The target is a CdiI immunity protein domain-containing protein from Bacillaceae, with the sequence: MNDRDYIYEKLSDFLGGTFHQAMETQEKALHEFIEEAHKICIENTINYITAFLNSNLSTEKKEEFIEYYTDIYFPALKLAPLEWLEQTGETLKQALKNT

The starting design is a 68-residue minibinder: MEEFVRIVERQVEKGNSVYALIQIARYFARRYGREAKVEFVRIAIAILEARGYSDEELRELRELGRSR

Here is the predicted structure of the unmutated complex.
């Protein structure tokens, strides 16, 4: 398995397990992940997001990935899926600084 | 319950690992208590066994369903 496949696998698990069909809101789901996860898990998740955002995939493919693996309804958020993931990564980085 | 089945099937459809189901089970434990977690895990195991998942693949999920 190459490094790209590993990153996609880890990122898809994070997205699907956190932003799932039974979540209340994506904001609440993210804050619960931050409260529950070990610091190392948060660090790794930031790295997976960063590697994904810097990958050679087109914007369209990146947004398809994010939409496929989350159960977020992006039209209601008024954010493009890619903008949302960038903000999520920033929120995780800020969470580490406050610990 | 019908919602639990749809949630498990959605994760299988995505091709996600059992790890994603463990996260969701922990979510149910936090929101609705241990009994909801146990029921979700029971349903998840039943579906995954029918799909041919091995005992090793299901080990951590079974442990979660038995924990306090």

The site comprises a helical stretch of the target bearing Ser12, Asp13, Gly16 and Gly17, a loop from His20 to Glu24, an acidic helix face with Glu32, Glu35 and Glu36, and a patch from Tyr68 to Asp71. The binder meets it with its first two helices and the loop between them. All structures and changes in binding described here are computed predictions, not experimental observations. Each trial makes one mutation in the working design, the best design up to that point.

The first trial changes tyrosine 53 to phenylalanine, in a binder loop that has no steady contact with the target. Predicted binding is about the same, and the tyrosine stays. Phenylalanine makes no lasting contact either, so the hydroxyl seems to matter little.

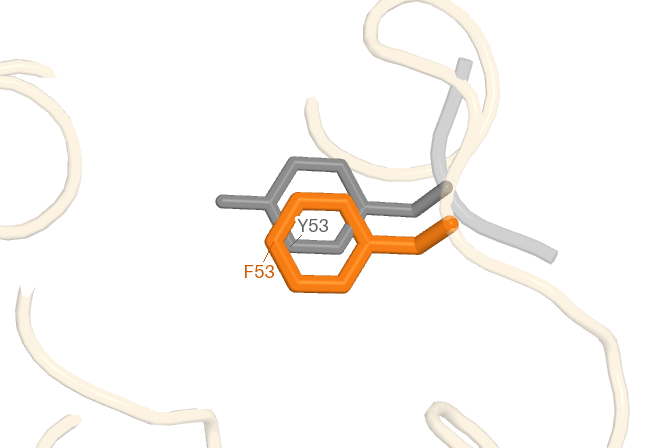
Tyrosine 53 to phenylalanine, with the old side chain in gray and the new in orange; target residues, blue in the close-ups, are too distant to appear here. The close-ups each come from a single predicted structure, whose polar contacts are dashed; a bond that most other predictions lack is treated as absent in the text.

The second trial takes isoleucine 24 to glutamine in the binder's second helix, where the isoleucine rests against target His20. The variant is predicted to bind far more weakly and is dropped. It cannot be placed on the target with confidence. A polar amide probably makes a poor substitute for a branched hydrocarbon here, since it must shed water to pack.

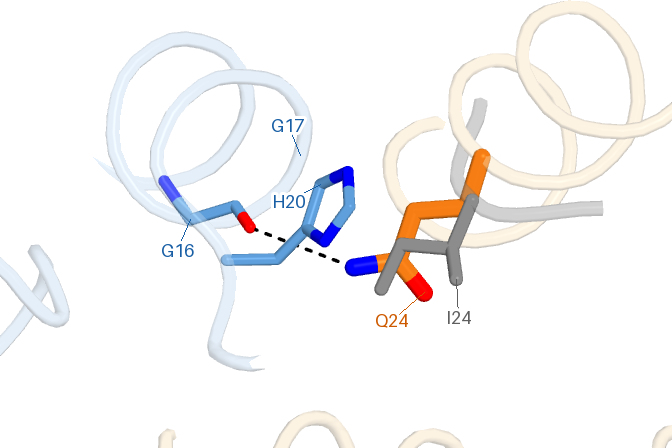
Isoleucine 24 to glutamine, with target Gly16, Gly17 and His20.

Next comes arginine 62 to glutamate, at a position in the binder's fourth helix that does not engage the target. The calculation favors the mutation, and it enters the working design. Glu62 has no steady target contact either, so the contacts do not explain the gain. The charge reversal may act through the binder's own fold.

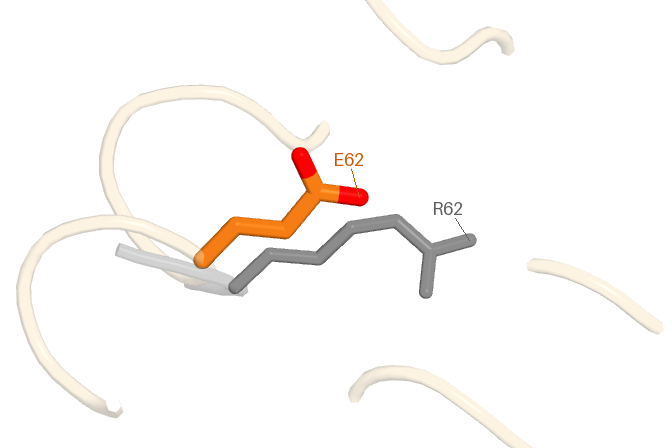
Arginine 62 to glutamate, with no target residue near enough to draw.

The fourth trial changes glutamine 11 to glycine. From the binder's first helix, the glutamine lies against target Gly16 and hydrogen-bonds to its backbone. The variant scores below the working design and is set aside. Glycine keeps neither interaction, and the binder also loses the hydrogen bond from Asn16 to target Ser12 and the salt bridge from Arg31 to target Glu32. The missing side chain is a likely cause, perhaps compounded by glycine's tendency to loosen a helix.

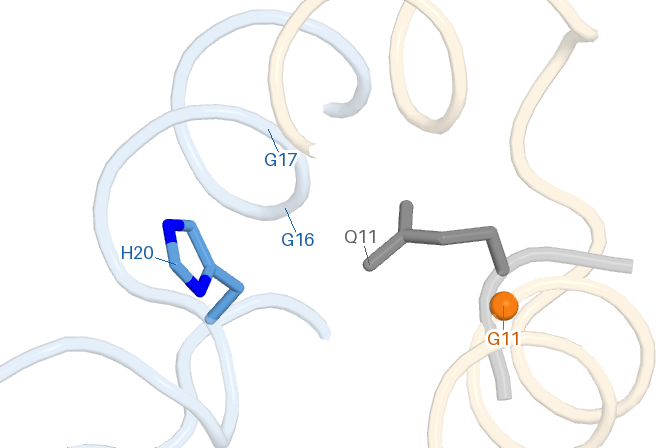
Glutamine 11 to glycine, with target Gly16, Gly17 and His20.

Arginine 68 to serine alters the binder's C-terminal residue, which has no regular partner on the target. The prediction hardly moves, and arginine is retained. Serine also stays free of the target, suggesting that this charge contributes little.

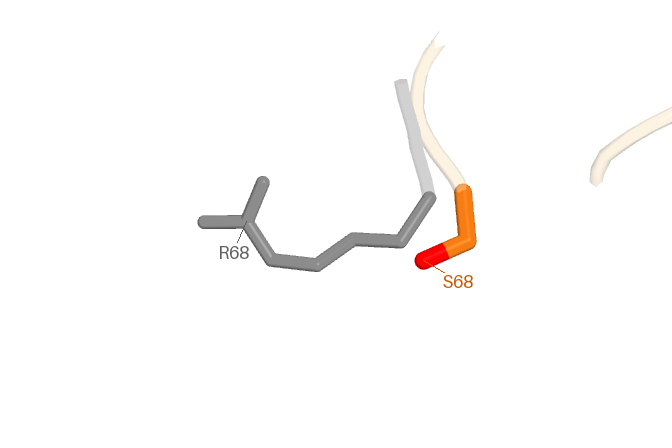
Arginine 68 to serine, with no target residue in range.

The sixth trial changes tyrosine 27 to phenylalanine in the binder's second helix. In the working design, the tyrosine packs against target His20 and Ala22 and hydrogen-bonds to the Ala22 backbone. The variant is predicted to bind more tightly, and Phe27 is carried forward. The hydrogen bond is gone, but the ring touches target Met23 as well as His20 and Ala22. A hydrogen bond at an interface replaces bonds to water, and this one may not have repaid that cost.

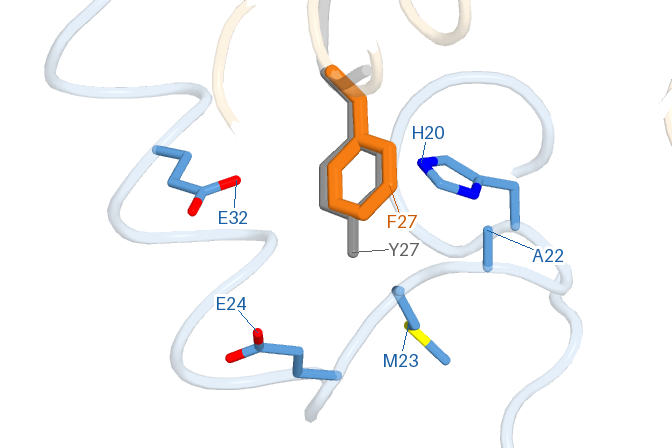
Tyrosine 27 to phenylalanine, with target His20, Ala22, Met23, Glu24 and Glu32.

Phenylalanine 4 to tyrosine adds a hydroxyl in the binder's first helix, at a position without steady target contact. The two designs score about level, so phenylalanine remains. The hydroxyl finds no lasting partner on the target, which probably accounts for the lack of effect.

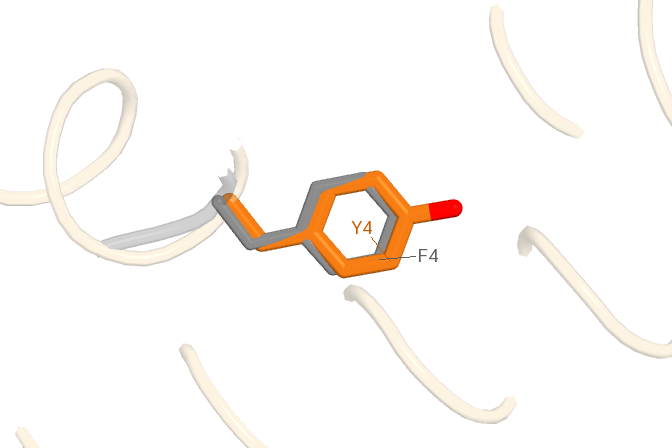
Phenylalanine 4 to tyrosine, with the target too far away to show.

The eighth trial takes serine 17 to tyrosine. This binder loop residue hydrogen-bonds to target Asp13 through both its backbone and its side chain. By the model, the variant is far less likely to bind, and it is discarded. No reliable bound arrangement emerges. Serine's short side chain lets its hydroxyl and backbone amide converge on one carboxylate, a geometry that the bulky tyrosine presumably cannot reproduce.

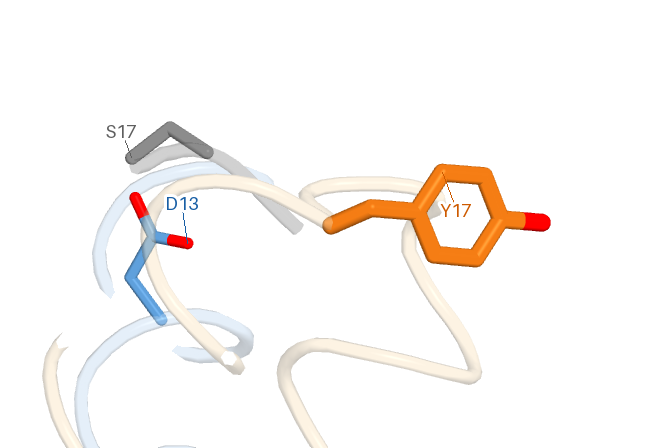
Serine 17 to tyrosine beside target Asp13, with the variant laid onto the earlier design's pose.

Glutamine 23 to proline falls in the binder's second helix, where the glutamine sits against target Gly17. The variant is predicted to bind better and becomes the working design. Pro23 still meets Gly17. Binder Ala20 now packs against target Asp13, while binder Tyr19 eases away from Asp13 and binder Ile7 from target Gln21. Proline often disrupts helices, but fairly near the start of this one, its compact ring may suit the shallow surface over a glycine and let the helix settle differently.

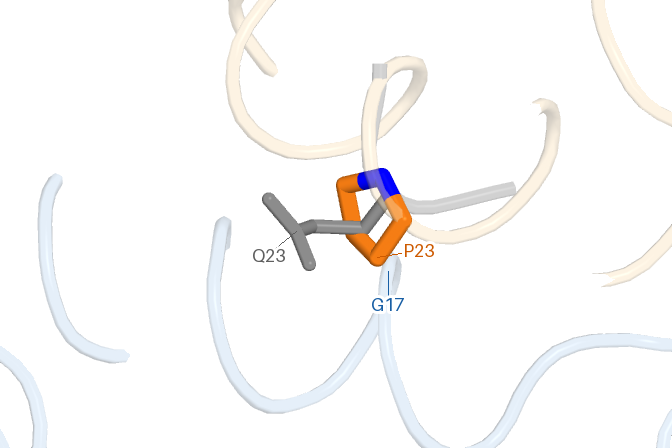
Glutamine 23 to proline, with target Gly17.

The tenth trial changes tyrosine 19 to aspartate, at a binder position that now only grazes target Asp13. The calculation strongly disfavors the mutation, and tyrosine is kept. The model finds no trustworthy placement for the variant. Repulsion between the new carboxylate and Asp13 is a plausible cause, though loss of the ring may also count.

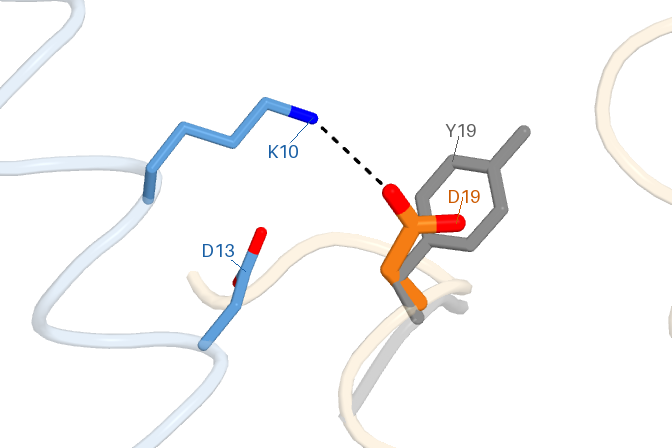
Tyrosine 19 to aspartate, with target Lys10 and Asp13.

Leucine 48 to alanine shortens a side chain in the binder's third helix that makes no steady contact with the target. The variant is predicted to bind worse and is not kept. Ala48 is likewise out of contact, but binder Arg31 loses its salt bridge to target Glu24, while binder Ile7 regains target Gln21. The leucine may support the fold that positions the binding helices.

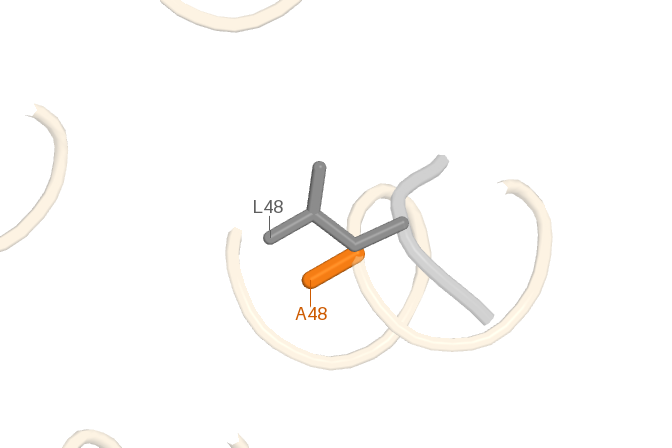
Leucine 48 to alanine, with no target residue close by.

The twelfth trial changes leucine 64 to phenylalanine in the binder's fourth helix, again without a steady target contact. This variant scores above the working design and replaces it. Phe64 does not engage the target, yet binder Arg30 gains a salt bridge to target Glu35. The larger side chain may adjust the packing among the binder's helices, although the contacts do not show how.

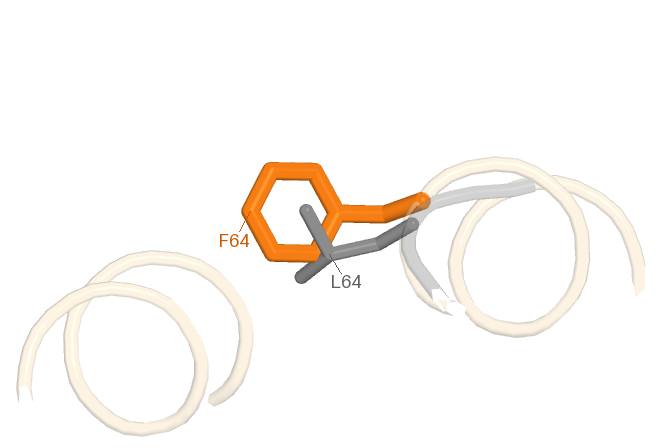
Leucine 64 to phenylalanine, with no target residue near enough to draw.

Phenylalanine 27 to alanine removes the binder ring that lies against target His20, Ala22 and Met23. Predicted binding is far weaker, and Phe27 stays. Alanine merely brushes target Glu32, and binder Arg30 loses its salt bridge to that residue. Binder Ile7 picks up target Gln21, and binder Arg31 leaves target Lys28 and hydrogen-bonds to the Ala22 backbone, evidently without compensating. Taken together, tyrosine, phenylalanine and alanine suggest that what counts here is a broad nonpolar ring over the target loop.

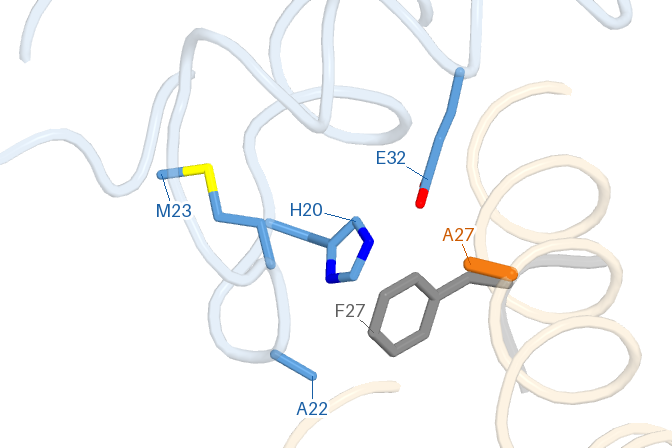
Phenylalanine 27 to alanine, with target His20, Ala22, Met23 and Glu32.

The fourteenth trial makes tyrosine 19 to aspartate again, now in a binder carrying Phe64. The tyrosine still only skims target Asp13. The variant scores far below the working design and is dropped. As before, its position on the target is uncertain, consistent with a charge repulsion that the change in the fourth helix does not relieve.

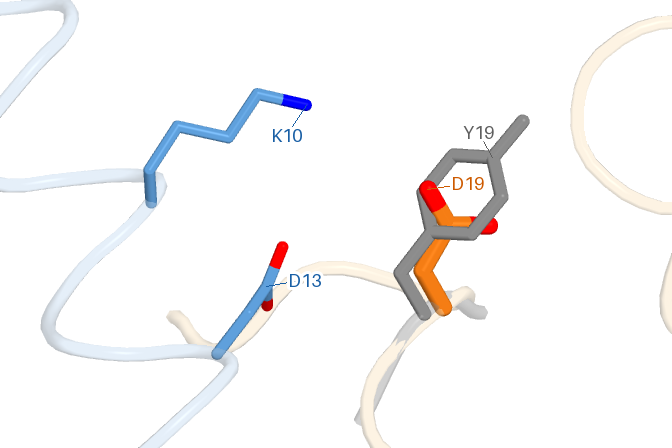
Tyrosine 19 to aspartate near target Lys10 and Asp13, with the variant laid onto the earlier design's pose.

Tyrosine 32 to alanine trims a residue of the binder's second helix that has no lasting target contact. The model rates the variant less likely to bind, so the tyrosine remains. Ala32 also lacks a partner, but nearby binder Arg30 loses both its packing and its salt bridge with target Glu32. Meanwhile binder Ile7 meets target Gln21 and Ala22, and binder Asn16 meets target Tyr69. The tyrosine may help hold its end of the helix in register with the acidic face.

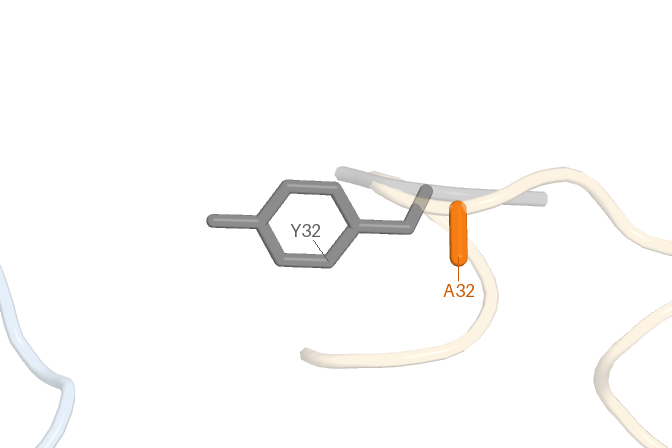
Tyrosine 32 to alanine, with no target residue in range.

The sixteenth trial takes glutamate 49 to arginine, at a position in the binder's third helix with no steady target partner. The calculation shows no clear preference, and glutamate is retained. Arginine forms no lasting contact either, so this position seems to accept either charge.

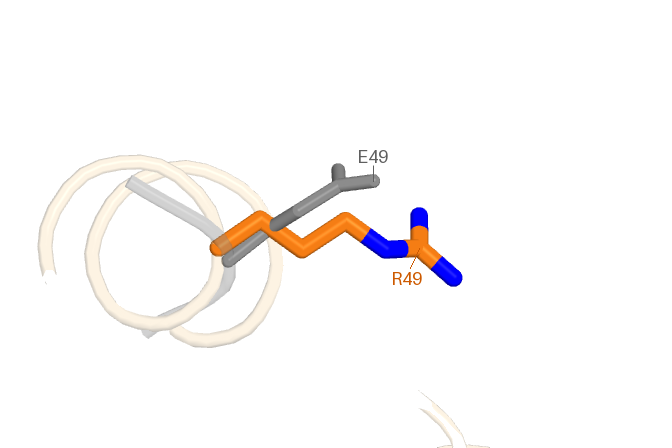
Glutamate 49 to arginine, with the target too distant to appear.

Glutamate 13 to arginine makes the same exchange in the binder's first helix, where the glutamate's backbone hydrogen-bonds to target Tyr68. Predicted binding is essentially unchanged, and the mutation is not adopted. Arginine preserves the bond, presumably because a main-chain interaction depends little on which of these side chains is attached.

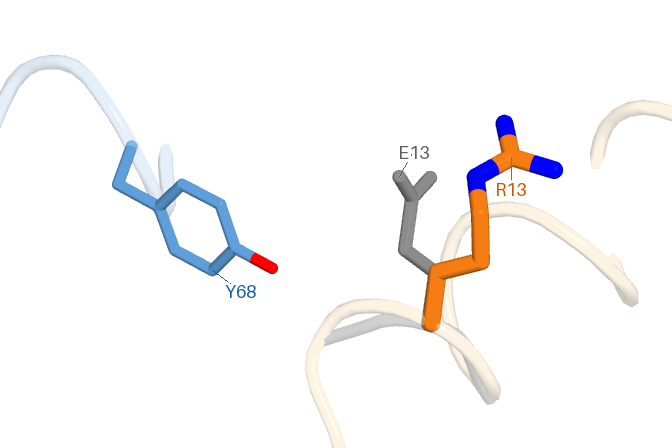
Glutamate 13 to arginine, with target Tyr68.

The eighteenth trial changes arginine 31 to lysine in the binder's second helix. The arginine forms salt bridges with target Glu24 and Glu32 but also lies near the like charge of target Lys28. The variant scores about the same, and arginine stays. Lysine keeps the Glu24 bridge while giving up both the Glu32 bridge and the approach to Lys28, so a lost attraction and a lost repulsion may roughly cancel.

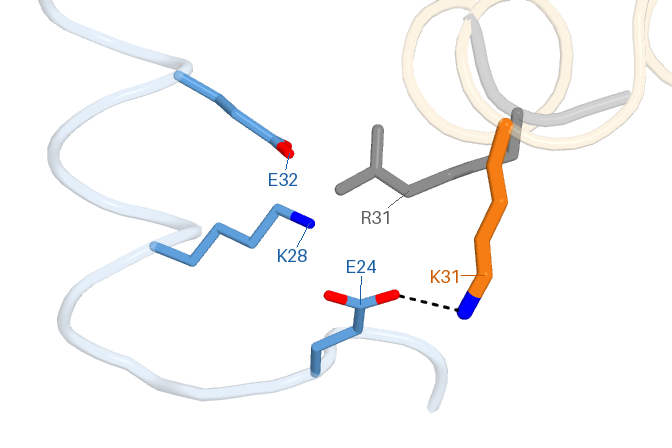
Arginine 31 to lysine, with target Glu24, Lys28 and Glu32.

The best design overall combines arginine 62 to glutamate, tyrosine 27 to phenylalanine, glutamine 23 to proline and leucine 64 to phenylalanine. It is predicted to bind far better than the starting design, with a confidently modelled interface. Its sequence is: MEEFVRIVERQVEKGNSVYALIPIARFFARRYGREAKVEFVRIAIAILEARGYSDEELRELEEFGRSR

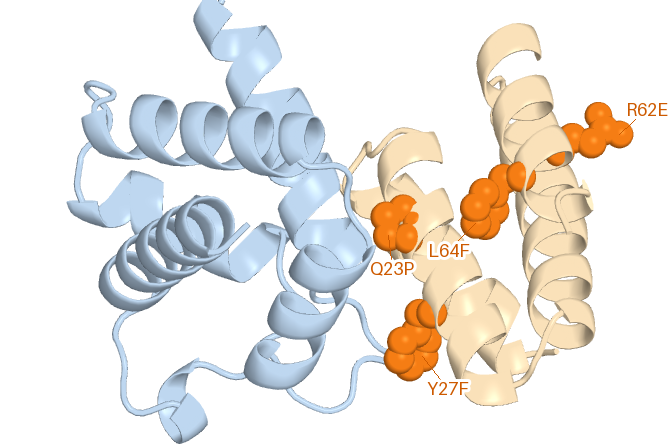
The whole final complex, with the target in pale blue, the binder in pale orange and the side chains that differ from the start as orange spheres.

Against this target, the predictions favor a nonpolar center on the binder's second helix: an aromatic ring at 27, preferably phenylalanine, over target His20, Ala22 and Met23; a hydrophobic isoleucine at 24 against Gly17 and His20; and a compact proline at 23 on Gly17. Beside it they favor well-fitted polar groups, with binder Gln11 reaching the backbone of target Gly16 and a small serine at 17 holding target Asp13. Binder Asn16, never varied, bonds to target Ser12.

Positive side chains line the modelled rim. Binder Arg10 and Lys14 pair with target Asp71, and binder Arg30 with target Glu32, Glu35 and Glu36, though these positions are also untested. At binder position 31, facing target Glu24, arginine and lysine serve about equally. Away from the interface, the predictions prefer Glu62 and Phe64 and the retention of Tyr32 and Leu48, possibly for the sake of the binder's fold. They disfavor glycine at 11 and, most strongly, a bulky ring at 17, an aspartate at 19 beside target Asp13, a polar amide at 24 and loss of the ring at 27.